The starting design is a 120-residue nanobody set against the EIF2a-like PKR inhibitor of Chordopoxvirinae. Nothing here is measured in an assay: the structures and every effect on binding are a model's predictions.

Target: MSRKSDLAFCYVFPEIDELTKGIVILKNGELYVKLIDYGLDGFIVDYWNVNQERFEKIRKKLVGKVIKVKVIRTDKVKGYIDVRKVTSI

Starting design: EVQLVESGGGVVQPGGSLRLSCAASGFTFSDYTMYWYRQAAGIERELIARINDGGIILYVDSVKGRFTISRDNSENTMYLQMNSLRAEDTGLYYCAKAVGPEPGRDDRIWGQGTLVTVSS

Folding the sequences together gives this model.
Amino acid sequence: MSRKSDLAFCYVFPEIDELTKGIVILKNGELYVKLIDYGLDGFIVDYWNVNQERFEKIRKKLVGKVIKVKVIRTDKVKGYIDVRKVTSI
Amino acid sequence: EVQLVESGGGVVQPGGSLRLSCAASGFTFSDYTMYWYRQAAGIERELIARINDGGIILYVDSVKGRFTISRDNSENTMYLQMNSLRAEDTGLYYCAKAVGPEPGRDDRIWGQGTLVTVSS
Repeated sequence: MSRKSDLAFCYVFPEIDELTKGIVILKNGELYVKLIDYGLDGFIVDYWNVNQERFEKIRKKLVGKVIKVKVIRTDKVKGYIDVRKVTSI
Repeated sequence: EVQLVESGGGVVQPGGSLRLSCAASGFTFSDYTMYWYRQAAGIERELIARINDGGIILYVDSVKGRFTISRDNSENTMYLQMNSLRAEDTGLYYCAKAVGPEPGRDDRIWGQGTLVTVSS
């Protein structure tokens, strides 16, 4: 929720291709990351097509954890932020 | 044009069953992931189940074991069999279609919804 000065009329959104961190949450049946630096939620695109057993394992492993993500798309009009989990290799 | 039309909603007592249908047109149905969402008053739409083009299925915890999603590609129709219905299942039920090469939040095309009311 914006403060009055922030209510100068928009939230601050991350930039496309930005690397940032967030806490994994389960929101409306799907995995999101609450972005620490922004106070906004990003949809994690990595897992939308996994089966039930795999999704439950991923959820158990990740919810509550801080992960690094790459911002891949934003839509300020609709308020959407899409992110991809950064993999270490 | 892509159209999704839900049907089968109605009023049912707790413990009852209902079968929803989503008739699809305007695209090659068999190529796409299909979704059921629901929306209770004052709440954002929530995912309840999805089924991909290969038949891989996911349910959210609140409906797992009670609801069954299926698709009939020859009829361009997706179904949701809802058993053991509870008052908290009351809401507007939407089917949705995935579109686009990246699976973001704005990759959904929505139907108009069918109302399910579970009341004594």

Numbering runs sequentially along each chain, not by an antibody scheme. The nanobody's CDR2 lies along the target from Y47 to F55, while CDR3 covers target W48 and the strands carrying F43, R73, Y80 and D82. The framework meets target N28, E56 and R59. This is the first working design, and each candidate builds on the working design, replacing it only by outperforming it in silico.

## Candidate 1

Q: Binder I57 grazes target N51 and Q52, and the backbone of binder Y59 hydrogen-bonds to Q52. What does I57L+Y59F do?

A: Predicted binding is weaker. No reliable pose emerges, so contacts cannot explain why.

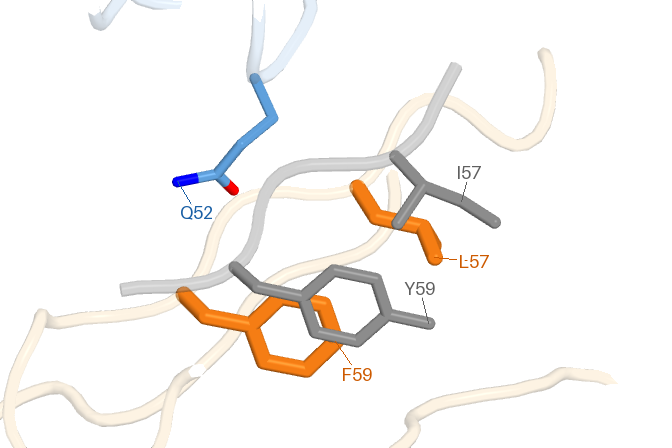
I57L+Y59F near target Q52, with old side chains gray, new ones orange and target residues blue. In every panel, a dashed line is a polar contact in that particular model; only those that persist from model to model count as bonds in the text.

## Candidate 2

Q: P103 in CDR3 rests on target W48. How does P103A fare?

A: It underperforms in silico. Its placement is uncertain, but alanine may lack the packing or loop stiffness that proline supplies.

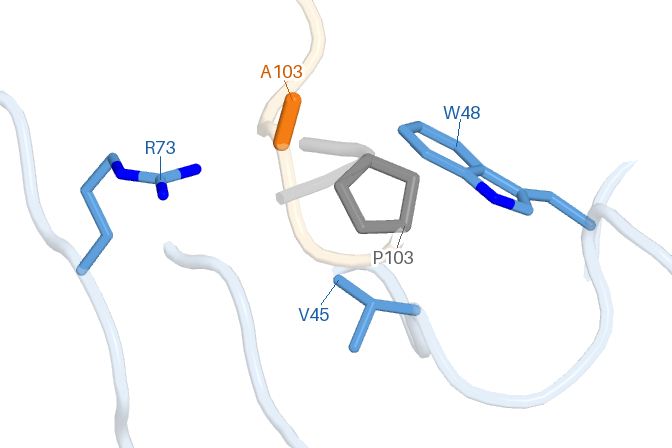
P103A beside target V45, W48 and R73.

## Candidate 3

Q: L58 in CDR2 touches target F55. D106 in CDR3 pairs with target R73 and touches Y80, but sits near the like-charged D82. What follows from L58Y+D106I?

A: Predicted binding is much stronger, and this becomes the working design. Y58 lies against target Q52 and F55 and hydrogen-bonds to R59, while I106 covers target R73, D75 and Y80. Binder T33 loses target W48. Tyrosine's reach and the relief of charge repulsion may both contribute.

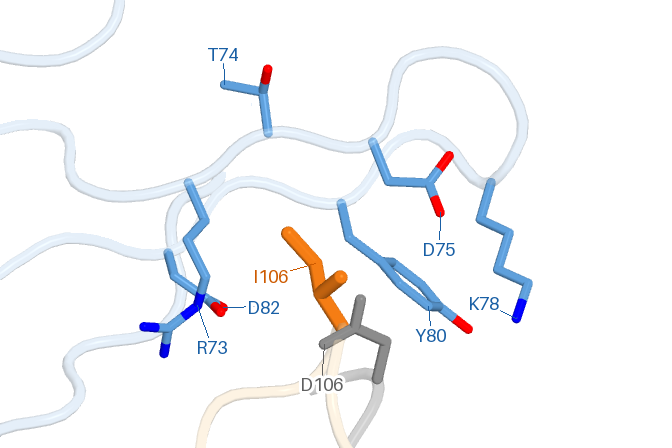
D106I among target R73, D75, Y80 and D82.

## Candidate 4

Q: Binder Y58 now engages target Q52, F55 and R59, while G104 in CDR3 skims target F43, V45, R73 and D82. What about Y58T+G104A?

A: The modelled interaction gets much weaker, with no dependable pose. Threonine may be too short, or alanine may hinder the loop's turn.

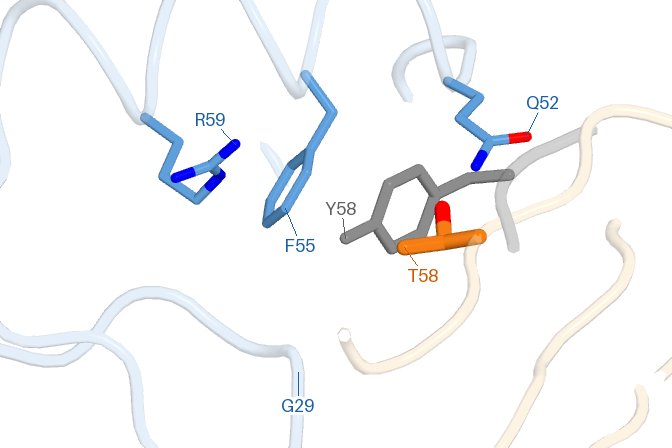
Y58T near target Q52, F55 and R59.

## Candidate 5

Q: Binder I106 sits against target R73, D75 and Y80. What happens with I106R?

A: Predicted binding is far weaker. Arginine forms a salt bridge with target D82 and touches F43 and Y80, but framework contacts with target N28 and E30 are lost. Accommodating it probably shifts the whole nanobody.

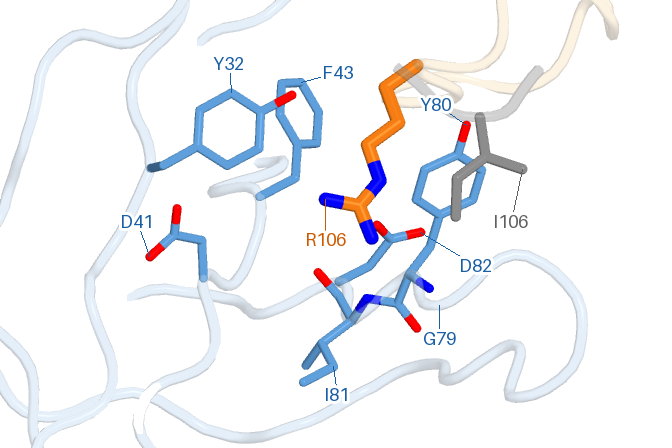
I106R near target F43, Y80 and D82, with the old binder laid onto the new pose.

## Candidate 6

Q: P101 in CDR3 only brushes target W48. Does P101K matter?

A: Predicted binding is about the same, and the working design stays. Lysine also just brushes W48, which binder E102 now contacts. The position appears peripheral in this setting.

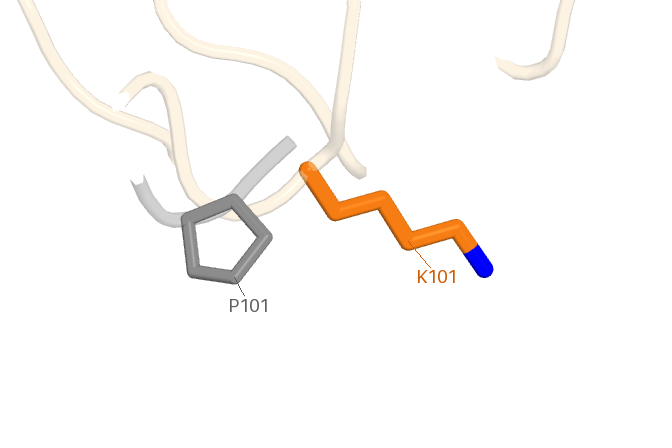
P101K, with the old binder laid onto the new pose and no target residue near enough to draw.

## Candidate 7

Q: In CDR2, R50 touches target W48 and hydrogen-bonds to the backbone of Y47, W48 and V50. Binder I57, Y58 and Y59 border target Q52, with Y58 also reaching F55 and R59. How does R50V+I57N+Y58N+Y59S compare?

A: It underperforms badly in silico and cannot be placed reliably. Losing arginine's hydrogen bonds and the ring at 58 are plausible causes, though neither is isolated.

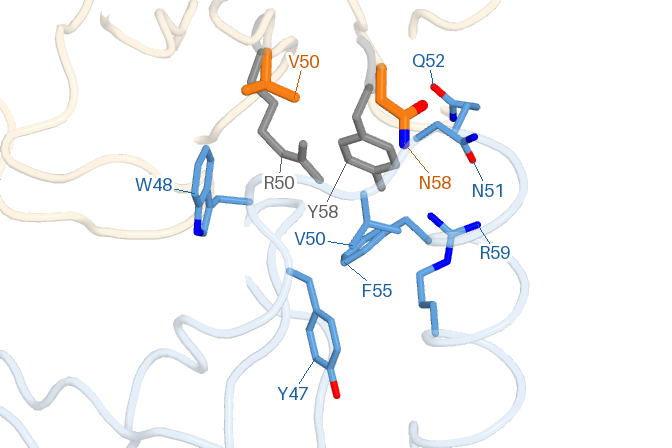
R50V+Y58N near target Y47, W48, F55 and R59, laid onto the earlier pose.

## Candidate 8

Q: Binder Y58 leans on target Q52 and F55 and hydrogen-bonds to R59. What does Y58M do alone?

A: The modelled interaction gets far weaker. Methionine still touches Q52 and F55 but makes no bond to R59, suggesting that hydrophobic contact cannot replace tyrosine's ring and hydroxyl.

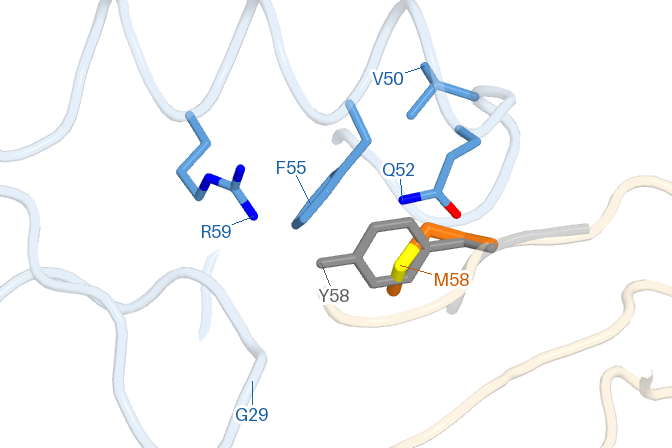
Y58M beside target Q52, F55 and R59.

## Candidate 9

Q: Binder R50 holds the target's W48 loop. In CDR3, E102 bonds to target R73 and R84, I106 covers R73, D75 and Y80, and D107 pairs with R73. What comes of R50M+E102W+I106E+D107Y?

A: Predicted binding is much weaker, and the pose is unresolved. Removing charged partners may hurt, as may returning an acid to the neighbourhood of target D75 and D82.

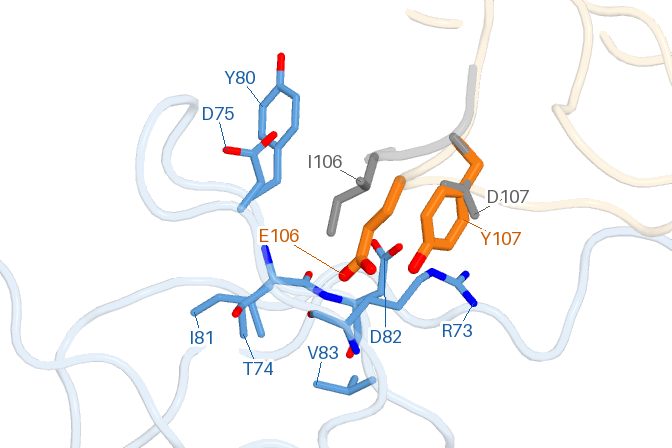
I106E+D107Y near target R73, D75, Y80 and D82, laid onto the earlier pose.

## Candidate 10

Q: In CDR3, G100 has no lasting contact, R105 meets target Y32, F43, Y80 and D82, and I106 meets R73, D75 and Y80. Binder Y58 spans target Q52, F55 and R59. What does Y58L+G100R+R105P+I106L do?

A: It underperforms by a wide margin in silico. L58 keeps only target F55, R100 approaches the like-charged target R73, and P105 and L106 scarcely reach the surface. Proline lacks a backbone NH, which may explain the lost hydrogen bond to target D82.

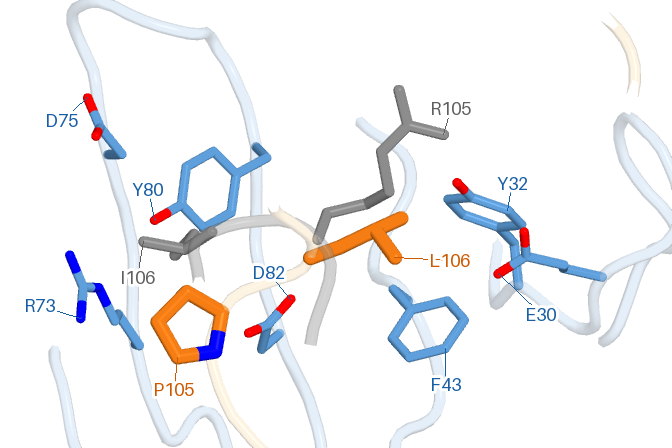
R105P+I106L near target Y32, F43, Y80 and D82.

## Candidate 11

Q: Binder P103 still rests on target W48. How does P103A fare with Y58 and I106 in the binder?

A: Predicted binding is far weaker. Alanine makes no lasting contact, and binder R50 also stops packing against W48. Proline probably helps organize the interface around this tryptophan.

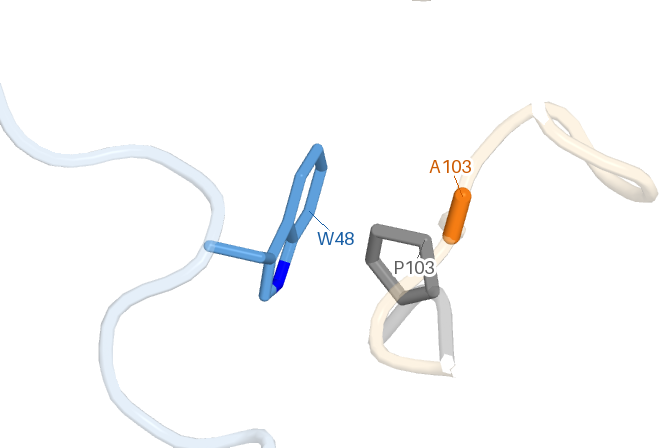
P103A beside target W48.

## Candidate 12

Q: In CDR2, N52 hydrogen-bonds to target N49, and I56 touches target N51. What is the effect of N52L+I56H?

A: The modelled interaction gets much weaker, without a trustworthy pose. Leucine's side chain cannot hydrogen-bond, which may matter, but histidine could share the blame.

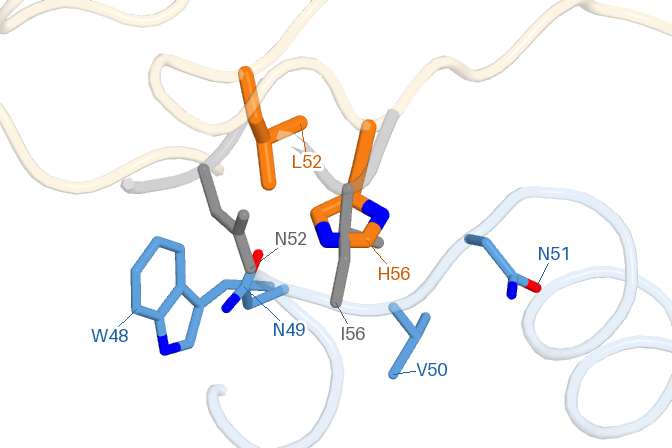
N52L+I56H along target W48, N49 and N51.

## Candidate 13

Q: Binder R105 hydrogen-bonds to target Y32, lies on F43 and Y80, and bonds to D82 through its own backbone. What happens with R105I?

A: It outperforms the working design in silico and takes its place. Isoleucine gives up Y32 but keeps the other contacts, and binder I106 gains target I81. A compact hydrophobic side chain seems to suit this aromatic patch.

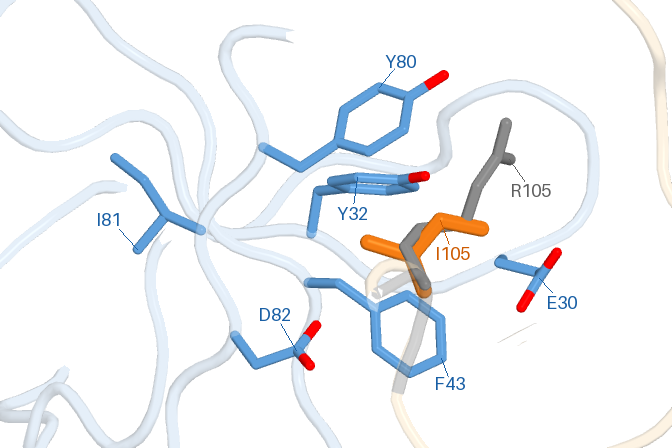
R105I among target Y32, F43, Y80 and D82.

## Candidate 14

Q: F29 in CDR1, G54 in CDR2 and V99 in CDR3 make no persistent contact, and binder P101 grazes target W48. What does F29V+G54N+V99T+P101K do?

A: Predicted binding is stronger, and all four mutations are carried forward. N54 hydrogen-bonds to target N49, K101 settles against target W48, and V29 and T99 stay out of contact. Binder N52 gains a bond to the W48 backbone, while binder Y37 and R50 lose packing against target E30 and W48, respectively. A better fit around the W48 loop is plausible, but no single mutation can be credited.

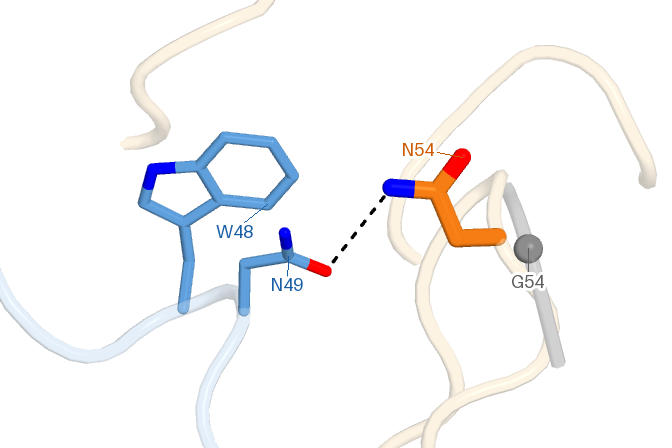
G54N beside target W48 and N49.

## Candidate 15

Q: In CDR2, I57 skims target Q52 and Y58 engages Q52, F55 and R59. In CDR3, E102 meets target V45, R73 and R84, and I105 meets F43, Y80 and D82. How does I57F+Y58H+E102S+I105L compare?

A: In silico, it underperforms heavily. F57 makes only glancing contact, H58 misses target R59, S102 loses the salt bridge to target R84, and L105 trades target Y80 for Y32. The losses probably add up.

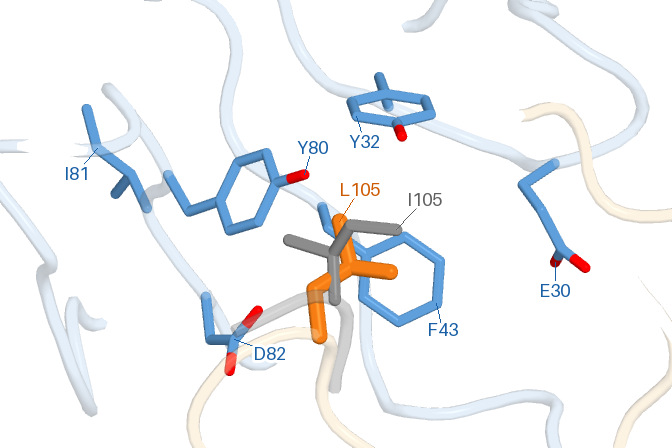
I105L among target Y32, F43 and Y80.

## Candidate 16

Q: Binder N54, Y58 and Y59 hydrogen-bond to target N49, R59 and Q52, respectively, and binder I106 spans target R73 to D75 and Y80 to D82. What follows from N54Q+Y58L+Y59Q+I106H?

A: Predicted binding is much weaker. Q54 and L58 lose their hydrogen bonds, while Q59 keeps its backbone bond. H106 meets target F43, Y80 and D82, and binder E102 loses its bonds to target R73 and R84, suggesting that CDR3 has shifted.

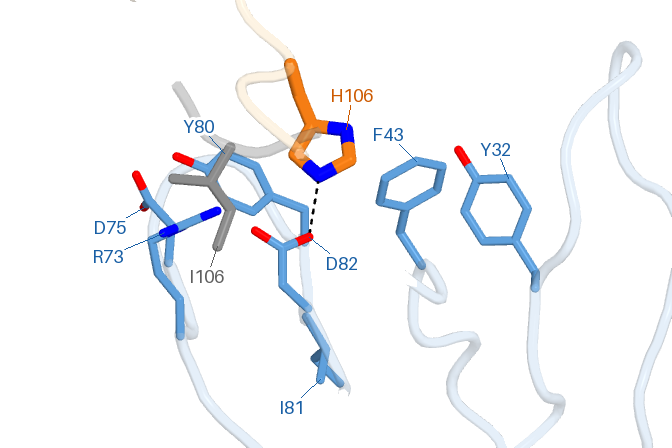
I106H near target F43, R73, Y80 and D82.

## Candidate 17

Q: Binder Y58 contacts target Q52, F55 and R59, whereas binder T99 has no regular partner. What does restoring the starting residues with Y58L+T99V do?

A: The modelled interaction gets weaker. L58 touches only F55 and V99 remains out of contact, although binder R50 regains contacts with target W48 and V50. Losing tyrosine is the likelier cause, in line with Y58M.

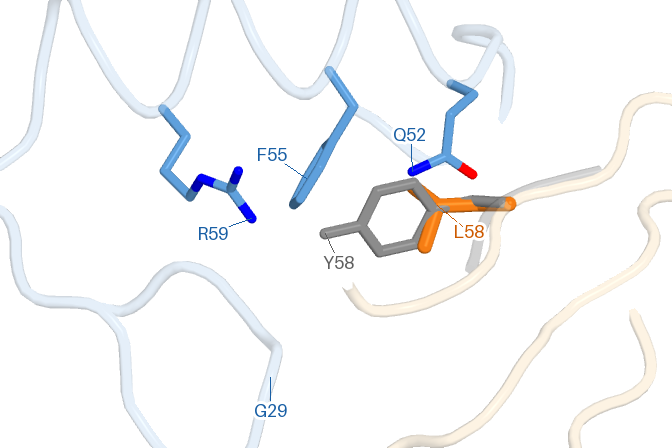
Y58L beside target Q52, F55 and R59.

## Candidate 18

Q: D53 in CDR2 grazes target W48, and binder K101 rests on it. Binder G104 skims target F43, V45, R73 and D82, and binder I106 covers the R73 and Y80 strands. What about D53Y+K101Y+G104Y+I106Y?

A: Predicted binding is far weaker. Y53 and Y101 touch target W48, Y104 hydrogen-bonds to target R84, and Y106 to target R73 and D82. However, binder R50 and N54 lose their hydrogen bonds to the W48 loop, perhaps because the added bulk displaces CDR2.

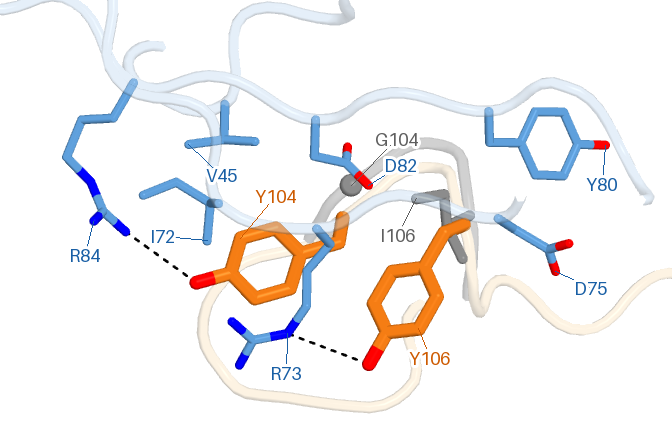
G104Y+I106Y among target V45, R73, Y80, D82 and R84.

## The resulting design

The best design is candidate 14, which carries F29V+G54N+L58Y+V99T+P101K+R105I+D106I. Its predicted binding is far stronger than the starting design's, and its interface is modelled with confidence.

Final design: EVQLVESGGGVVQPGGSLRLSCAASGFTVSDYTMYWYRQAAGIERELIARINDNGIIYYVDSVKGRFTISRDNSENTMYLQMNSLRAEDTGLYYCAKATGKEPGIIDRIWGQGTLVTVSS

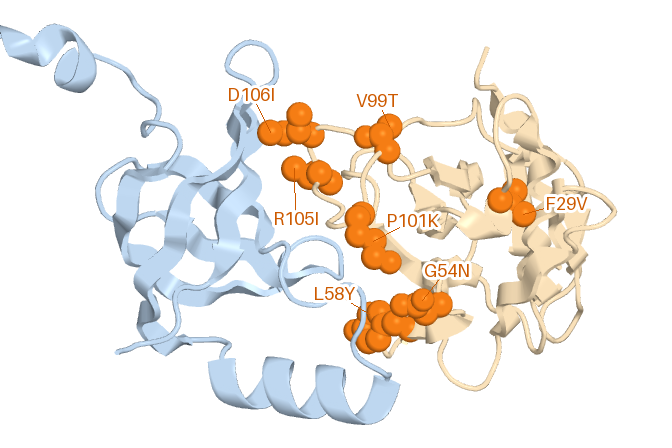
The whole final complex, with the target pale blue, the binder pale orange and side chains that differ from the start as orange spheres.

In CDR2, the predictions favor tyrosine at 58, lying against target Q52 and F55 while bonding to R59. They also favor polar side chains at binder 50, 52 and 54 for the target's Y47 to N49 loop, although these positions change only alongside others.

In CDR3, they favor proline at 103 against target W48, and isoleucines at 105 and 106 over the strands bearing target F43, R73 and Y80. Binder E102 supplies an acid for target R84. Framework contacts with target N28, E30, E56 and R59 complete the interface, though the binder residues making them are never mutated.

The predictions argue against replacing binder Y58 or P103, placing a charge at 106, stripping hydrogen-bonding groups from CDR2, or adding several bulky aromatics at once. New contacts appear to be worth little when they cost the binder its established hydrogen bonds to the target's loops.